# Fitting a minibinder to a greasy patch with a polar rim

How does a small protein cover a patch of methionine and phenylalanine side chains while accommodating the arginines, histidines and acids around it? That is the problem posed by this site on the anaerobic ribonucleoside-triphosphate reductase-activating protein from Vibrio.

Target sequence: MNYSALRKEDYANGEGRRVSLFVSGCEHACEGCFNQKAMSFDAGHPFTMGTMSEIVEALHDADGFSLLGGEPMHPRHQDVITFILRFIKTHLGKNVWVWTGYTHEQLLEMEHPALKYVDVLIDGKYEKSQRTVKPWRGSDNQRLLHLIDCKVIKEC

The starting binder, a helical protein of 65 residues: PPKVSKEAKEAFESIDFDDIVRRVLRAIRKFLEATGNPGDEELAEELLDRVIAKLLKLMFFIQSQ

Predicted structure:
Amino acid sequence: MNYSALRKEDYANGEGRRVSLFVSGCEHACEGCFNQKAMSFDAGHPFTMGTMSEIVEALHDADGFSLLGGEPMHPRHQDVITFILRFIKTHLGKNVWVWTGYTHEQLLEMEHPALKYVDVLIDGKYEKSQRTVKPWRGSDNQRLLHLIDCKVIKEC
Amino acid sequence: PPKVSKEAKEAFESIDFDDIVRRVLRAIRKFLEATGNPGDEELAEELLDRVIAKLLKLMFFIQSQ
Repeated sequence: MNYSALRKEDYANGEGRRVSLFVSGCEHACEGCFNQKAMSFDAGHPFTMGTMSEIVEALHDADGFSLLGGEPMHPRHQDVITFILRFIKTHLGKNVWVWTGYTHEQLLEMEHPALKYVDVLIDGKYEKSQRTVKPWRGSDNQRLLHLIDCKVIKEC
Repeated sequence: PPKVSKEAKEAFESIDFDDIVRRVLRAIRKFLEATGNPGDEELAEELLDRVIAKLLKLMFFIQSQ
């Protein structure tokens, strides 16, 4: 798995102080995608033991973890992403925010194993024609969903 | 406690995380199958988390030296 950026102190991608990881690679082909540098799965840097150690250390002083980039919920990464989110949520006790081009319904149909560790899901493909000023979203078709055990408990 | 050479430290820090997670999980699943616990994914995940947590503790200790 590769990543394009790691921000150890980020206030722009979720509530509070975030540790934000921008994974590389996307197959959604969104027109006007905000993170075009992450389109190739081979772009950026390899995610190593050292990278994971940096995330764990930075989370000590953070409110939670934000997972963005290309497509972090892509099936090719599901084992490592599931581990990362499980570890952060259950061992470090930090909240988890995820941005995905999939919908919540698609992730349920895929039975994506990481979904049960997600507290806030921003779902849906970016749609340039529906550009929005709503927080945390790029377009009006995208939703901000609060989850418990994969189930939507609140939509904002 | 044993000293870790610069080369060993750099080798450990550079391990691909996706690869180590997959390799450890595969080894655990083979162990569970051989010991009469085939397909016990809950136990496999618990053992994986314990192994990787110990590796991360070691990484943190190495980086603090």

Every structure and every effect on binding described here is computed, not measured. Each candidate is made from, and compared with, the template, meaning the best design so far.

## D49Y and L56S

Binder D49 forms a salt bridge with target R86 and touches H91, while L56 rests against the target's M49, M52 and F87. What do tyrosine and serine do here?

Prediction: The candidate scores below the template. Y49 hydrogen-bonds to target T90 but gives up the salt bridge, and S56 only grazes target F83. Losing either the charge pair or leucine's nonpolar cover could be responsible.

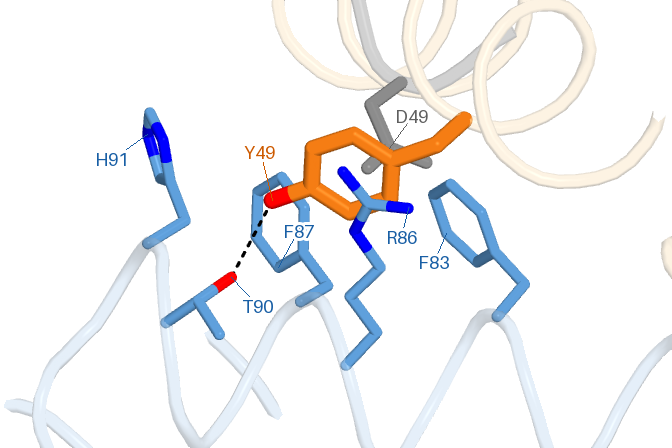
D49Y, with the old side chain gray, the new one orange, and target F83, R86, F87, T90 and H91 blue. Throughout, dashed lines are the polar contacts of just the one model drawn; the text counts only contacts that most of the models share.

## F17N, E45M and I52V

Binder F17 nestles among target F47, M49, M52, V80, F83 and I84. On the third helix, E45 pairs with target R86 and I52 touches target F83. How do asparagine, methionine and valine fare?

Prediction: Binding is expected to diminish sharply. No reliable bound structure emerges, though a polar amide plausibly suits that oily pocket poorly.

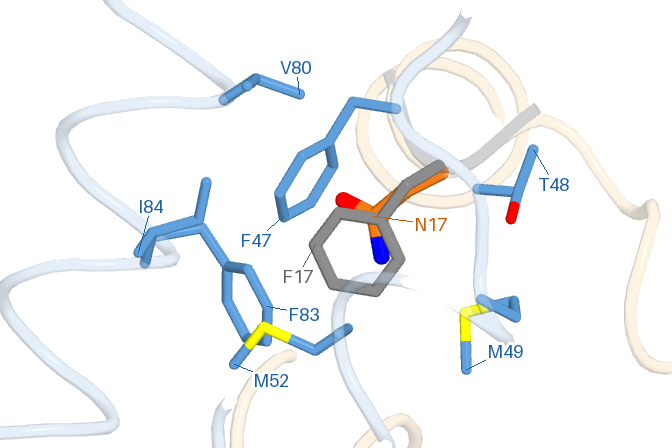
F17N with target residues including F47, M52 and F83.

## L25M, E45D and M59L

Binder L25 makes no lasting target contact, E45 pairs with target R86, and M59 lies against target M49 and S53. Do three conservative mutations matter?

Prediction: They are predicted to be helpful, and this candidate becomes the template. D45 and L59 keep their predecessors' partners, M25 stays out of contact, and binder L56 adds target S53. Shorter or less flexible side chains may hold the same contacts at less cost, but no mutation is isolated.

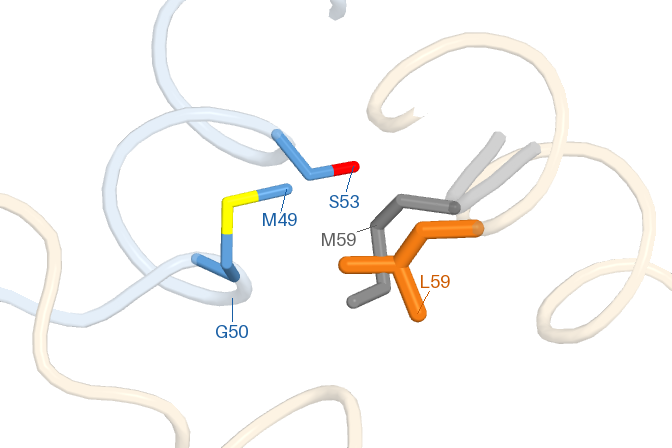
M59L beside target M49, G50 and S53.

## F17I, D18E, L48I and F60P

Binder F17 fills the pocket, while D18, L48 and F60 touch target V80, F83 and E57, respectively. What follows when all four change?

Prediction: The modelled complex is strongly destabilized. E18 gains hydrogen bonds to target M1 and H77, but I17 misses target V80 and I84, I48 leaves target F83, and P60 holds no contact. Poorer pocket filling and proline's disruption of a helix are both plausible causes.

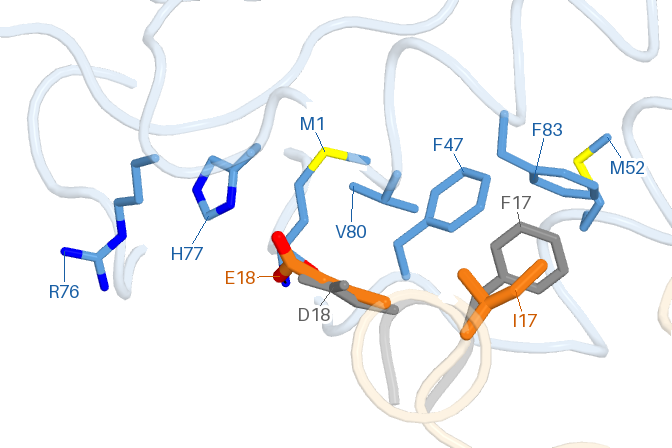
F17I and D18E near target M1, F47, H77, V80 and F83.

## I20L, I52Y, L59D and F60M

Binder I20 and L59 both touch target M49, I52 meets target F83, and F60 meets target E57. How does a set that includes a new ring and a new acid perform?

Prediction: It is predicted to be harmful. Y52 reaches more of the patch and D59 hydrogen-bonds to target S53, but M60 has no stable partner, and binder positions 15, 20, 56 and 59 all loosen from target M49. Uncovering that methionine may outweigh the gains.

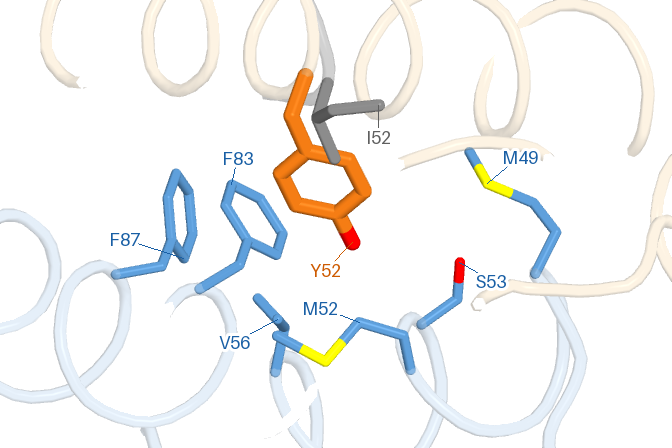
I52Y with target M49, M52, F83 and F87.

## F17E and L55Y

Binder F17 sits in the nonpolar pocket, and L55 just brushes target M49. What happens with glutamate and tyrosine?

Prediction: The candidate scores far below the template and has no dependable docked arrangement. The likely reason is the cost of stripping water from a carboxylate to place it among hydrocarbons, although Y55 may contribute.

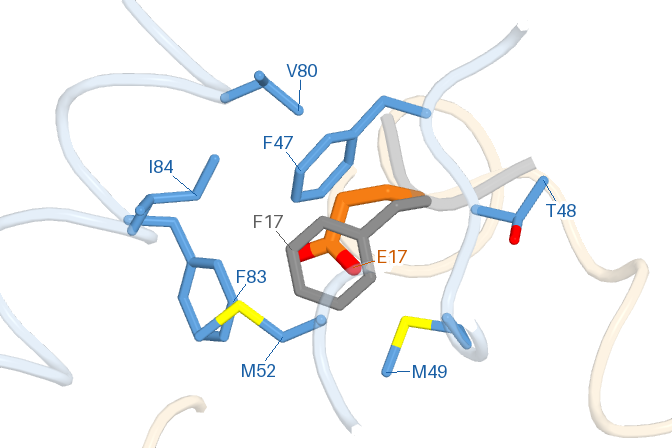
F17E with target F47, M52, V80, F83 and I84.

## F17L and A53G

Binder F17 occupies the same pocket, and A53 touches target F87. What comes of making both smaller?

Prediction: The pair is predicted to boost binding and joins the template. L17 keeps the backbone hydrogen bond to target F47 and most pocket contacts, including the V80 and I84 that isoleucine missed. G53 scarcely reaches target F87, while binder R22 gains a hydrogen bond to the backbone of target R76. Leucine's shape seems to fit, though its share of the gain is unknown.

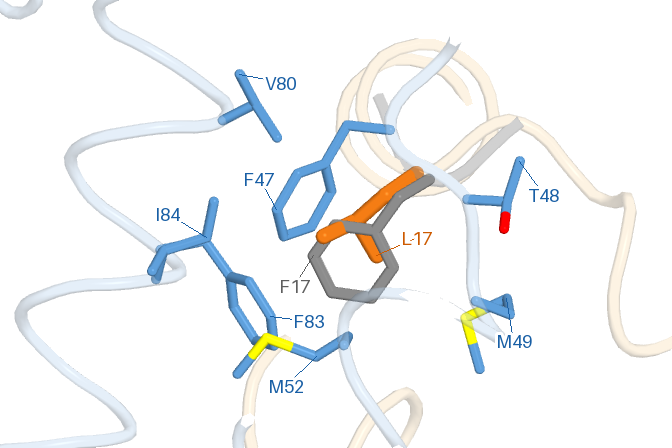
F17L among target F47, M52, V80, F83 and I84.

## E13H, D45Q and I52W

Binder E13 holds target T48 and G50 through its backbone, D45 pairs with target R86, and I52 touches target F83. Where do histidine, glutamine and tryptophan lead?

Prediction: Computed binding diminishes greatly. H13 keeps the backbone bonds, and Q45 trades the salt bridge for a hydrogen bond to target Y117. W52 spreads across the patch while binder L17 loses target V80 and I84, suggesting that the large ring disturbs the neighboring fit.

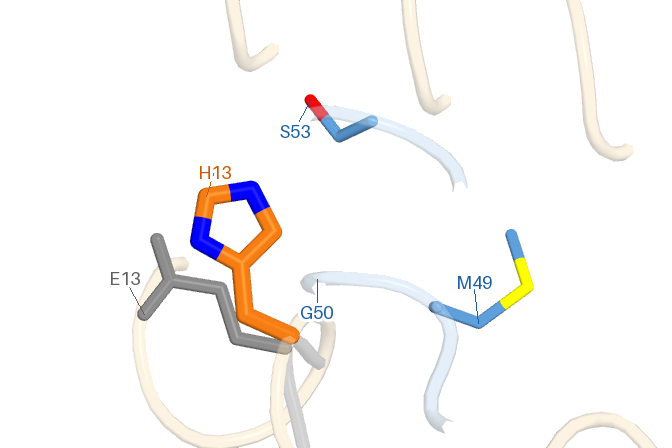
E13H near target M49, G50 and S53.

## D45Y and G53M

Binder D45 pairs with target R86, and G53 is barely within reach of target F87. What does added bulk do at each?

Prediction: The change is predicted to be harmless but no real gain, so the template stays. Y45 hydrogen-bonds to target D79 and touches T82 and P113, while M53 meets target F87 and H91. These contacts may offset the lost salt bridge.

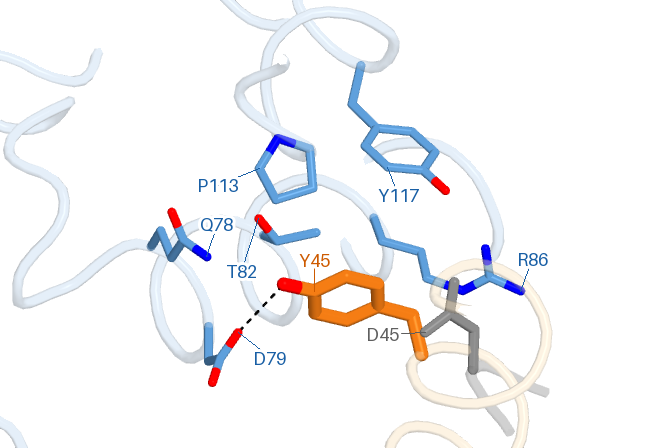
D45Y with target D79, T82, R86 and P113.

## L48K, D49E and Q63M

Binder L48 leans on target F83, D49 engages target R86 and H91, and Q63 hydrogen-bonds to target S53. How do lysine, glutamate and methionine compare?

Prediction: They are predicted to be very harmful, and the binder cannot be placed with confidence. A charge beside the ring of target F83 is one suspect, and a longer acid at binder position 49 is another.

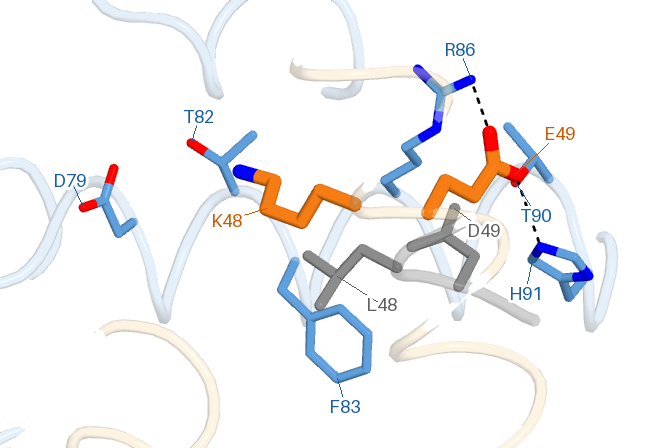
D49E and L48K with target F83, R86 and H91.

## D16S, D18E, P38A and Q63R

In the binder's loops, D16 skims target M1 and P46 through T48, and P38 has no steady partner. D18 touches target V80, and Q63 bonds to target S53. What is the effect of changing all four?

Prediction: The mutations are expected to stabilize the complex, and all are carried forward. E18 keeps target V80 and hydrogen-bonds to H77 and the M1 backbone. R63 retains the bond to target S53, while S16 and A38 make little or no contact. Glutamate's longer reach may help, although it did not rescue the earlier candidate containing F17I and F60P.

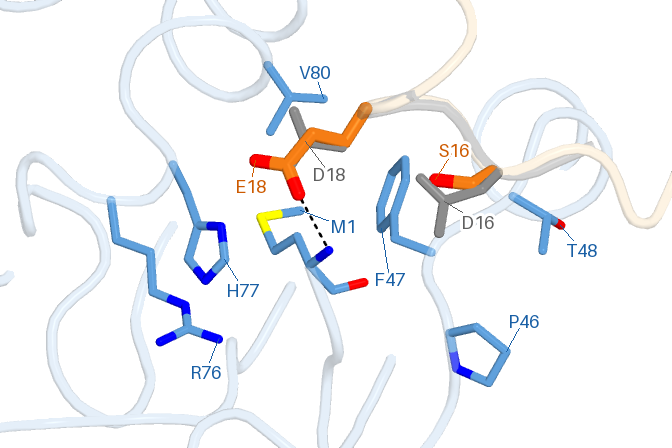
D18E and D16S near target M1, F47, T48, H77 and V80.

## S14A, R29A, L48I and F60A

Binder S14 and F60 graze target T48 and E57, respectively, R29 has no lasting contact, and L48 touches target F83. What about three alanines and an isoleucine?

Prediction: The candidate scores about level with the template, which is retained. I48 shifts to target R86, and the alanines touch little or nothing. The three trimmed side chains were probably contributing little.

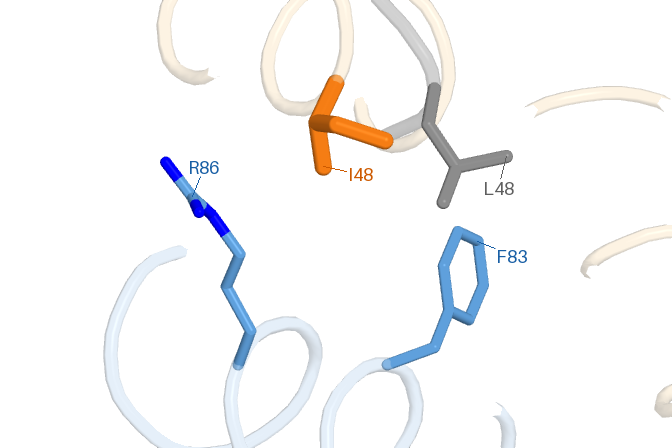
L48I beside target F83 and R86.

## I15H, D49Y, G53L and F60Y

Binder I15 lies on target M49, D49 engages target R86 and H91, and G53 and F60 skim target F87 and E57. How does this bulkier set fare?

Prediction: It scores far below the template. H15 keeps only its backbone bond, L53 reaches target F87 and H91, and Y60 finds no partner. Y49 again forfeits the salt bridge, and binder L17 and V21 lose target F83. Both candidates carrying D49Y fall behind, which suggests that aspartate suits this position.

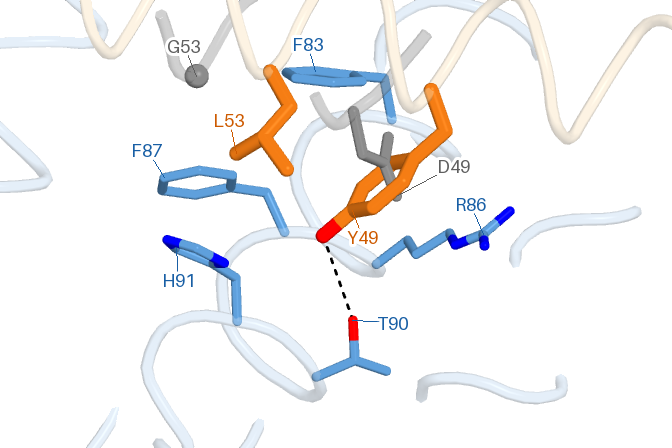
D49Y and G53L with target F83, R86, F87 and H91.

## E13R, D45N, L56F and F60Y

Binder E13 bonds through its backbone to target T48 and G50, D45 pairs with target R86, L56 covers target M49, M52, S53 and F87, and F60 grazes target E57. What results from replacing two acids and enlarging two other residues?

Prediction: The set is predicted to destabilize the complex severely. R13 keeps the backbone bonds and Y60 is unengaged, but N45 lacks the salt bridge, binder F56 and R63 lose target S53, and binder R22 loses target R76 and D79. Crowding at position 56 or the more positive charge may be responsible.

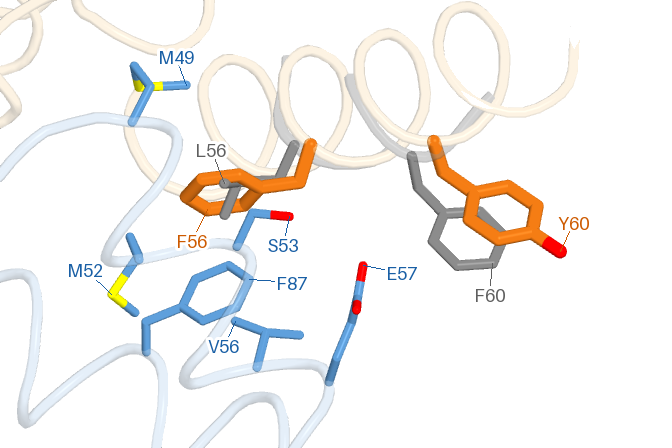
L56F and F60Y near target M49, M52, S53, E57 and F87.

## I15V and L59K

Binder I15 and L59 both rest on target M49, with L59 also touching target S53. What do valine and lysine bring?

Prediction: Modelled binding diminishes steeply. V15 retains only its backbone bond, and K59 makes no stable contact. As with L59D, a charge replaces nonpolar cover on target M49, which may explain much of the loss.

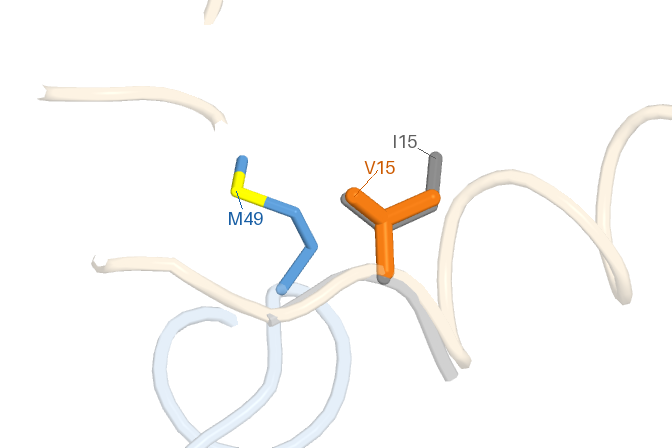
I15V beside target M49.

## I15Q, S16V and R63M

Binder I15 touches target M49, S16 skims target F47 and T48, and R63 hydrogen-bonds to target S53. What if the first turns polar and the others nonpolar?

Prediction: The exchange is computed to be harmless, and the template is unchanged. Q15 keeps its backbone bond without the packing, V16 makes only glancing contacts, and M63 lets go of target S53. Lost packing at position 15 therefore seems insufficient to explain the earlier setbacks.

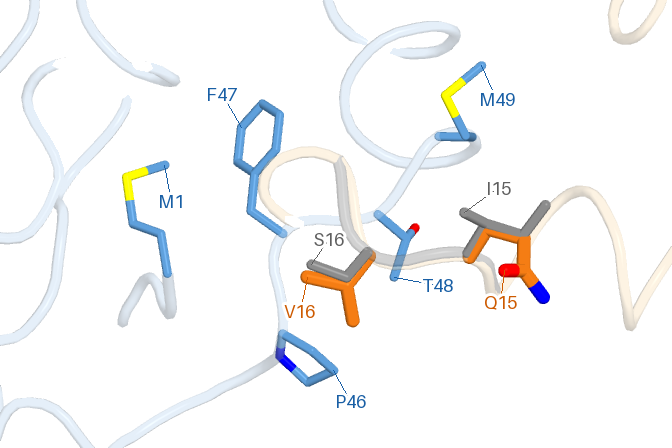
I15Q and S16V with target M1, P46, F47, T48 and M49.

## F12Y and I20V

Binder F12 and I20 both sit against target M49. Does adding a hydroxyl to one and removing a carbon from the other matter?

Prediction: The pair scores below the template. V20 still meets target M49, but Y12 hardly does, and binder R22 loses its salt bridge with target D79. Thinner cover on the methionine is a possible cause.

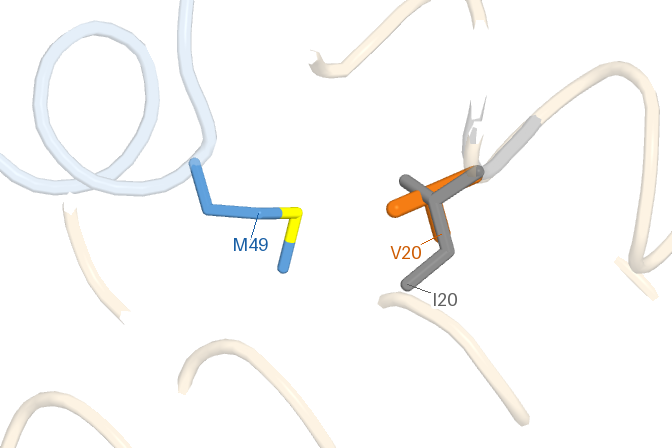
I20V beside target M49.

## What this target wants

The best design carries D16S, F17L, D18E, L25M, P38A, E45D, A53G, M59L and Q63R. It scores far above the start, with a confidently predicted interface.

Final sequence: PPKVSKEAKEAFESISLEDIVRRVMRAIRKFLEATGNAGDEELADELLDRVIGKLLKLLFFIRSQ

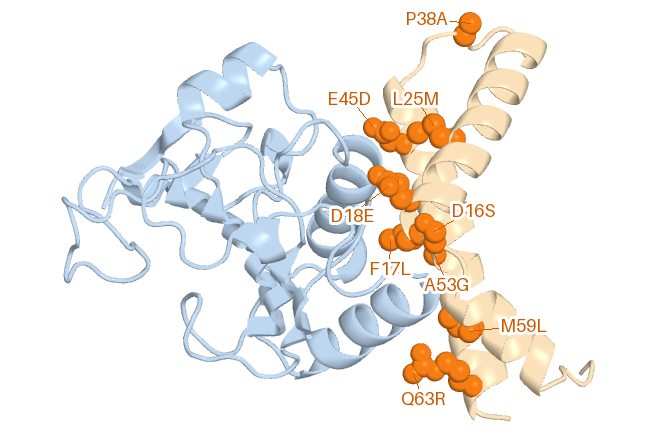
The final complex, with the target pale blue, the binder pale orange, and side chains that differ from the start as orange spheres.

The predictions favor a nonpolar center, with leucine at binder position 17 in the pocket and backbone hydrogen bonds from positions 13, 15 and 17 to target F47 through G50. Binder F12, I20, L56 and L59 cover target M49, while V21, L48 and I52 cover target F83.

At the rim, they favor binder D49 against target R86 and H91, E18 reaching target M1 and H77, and R22 facing target R76 and D79. Binder D45 also pairs with target R86, though it can be replaced in at least one combination, as can the side chains at 15, 60 and 63.

They argue against polar residues at binder position 17, charges at 48 or 59, large rings at 49, 52 or 56, and serine at 56. Because every candidate combines mutations, each of these preferences remains an inference.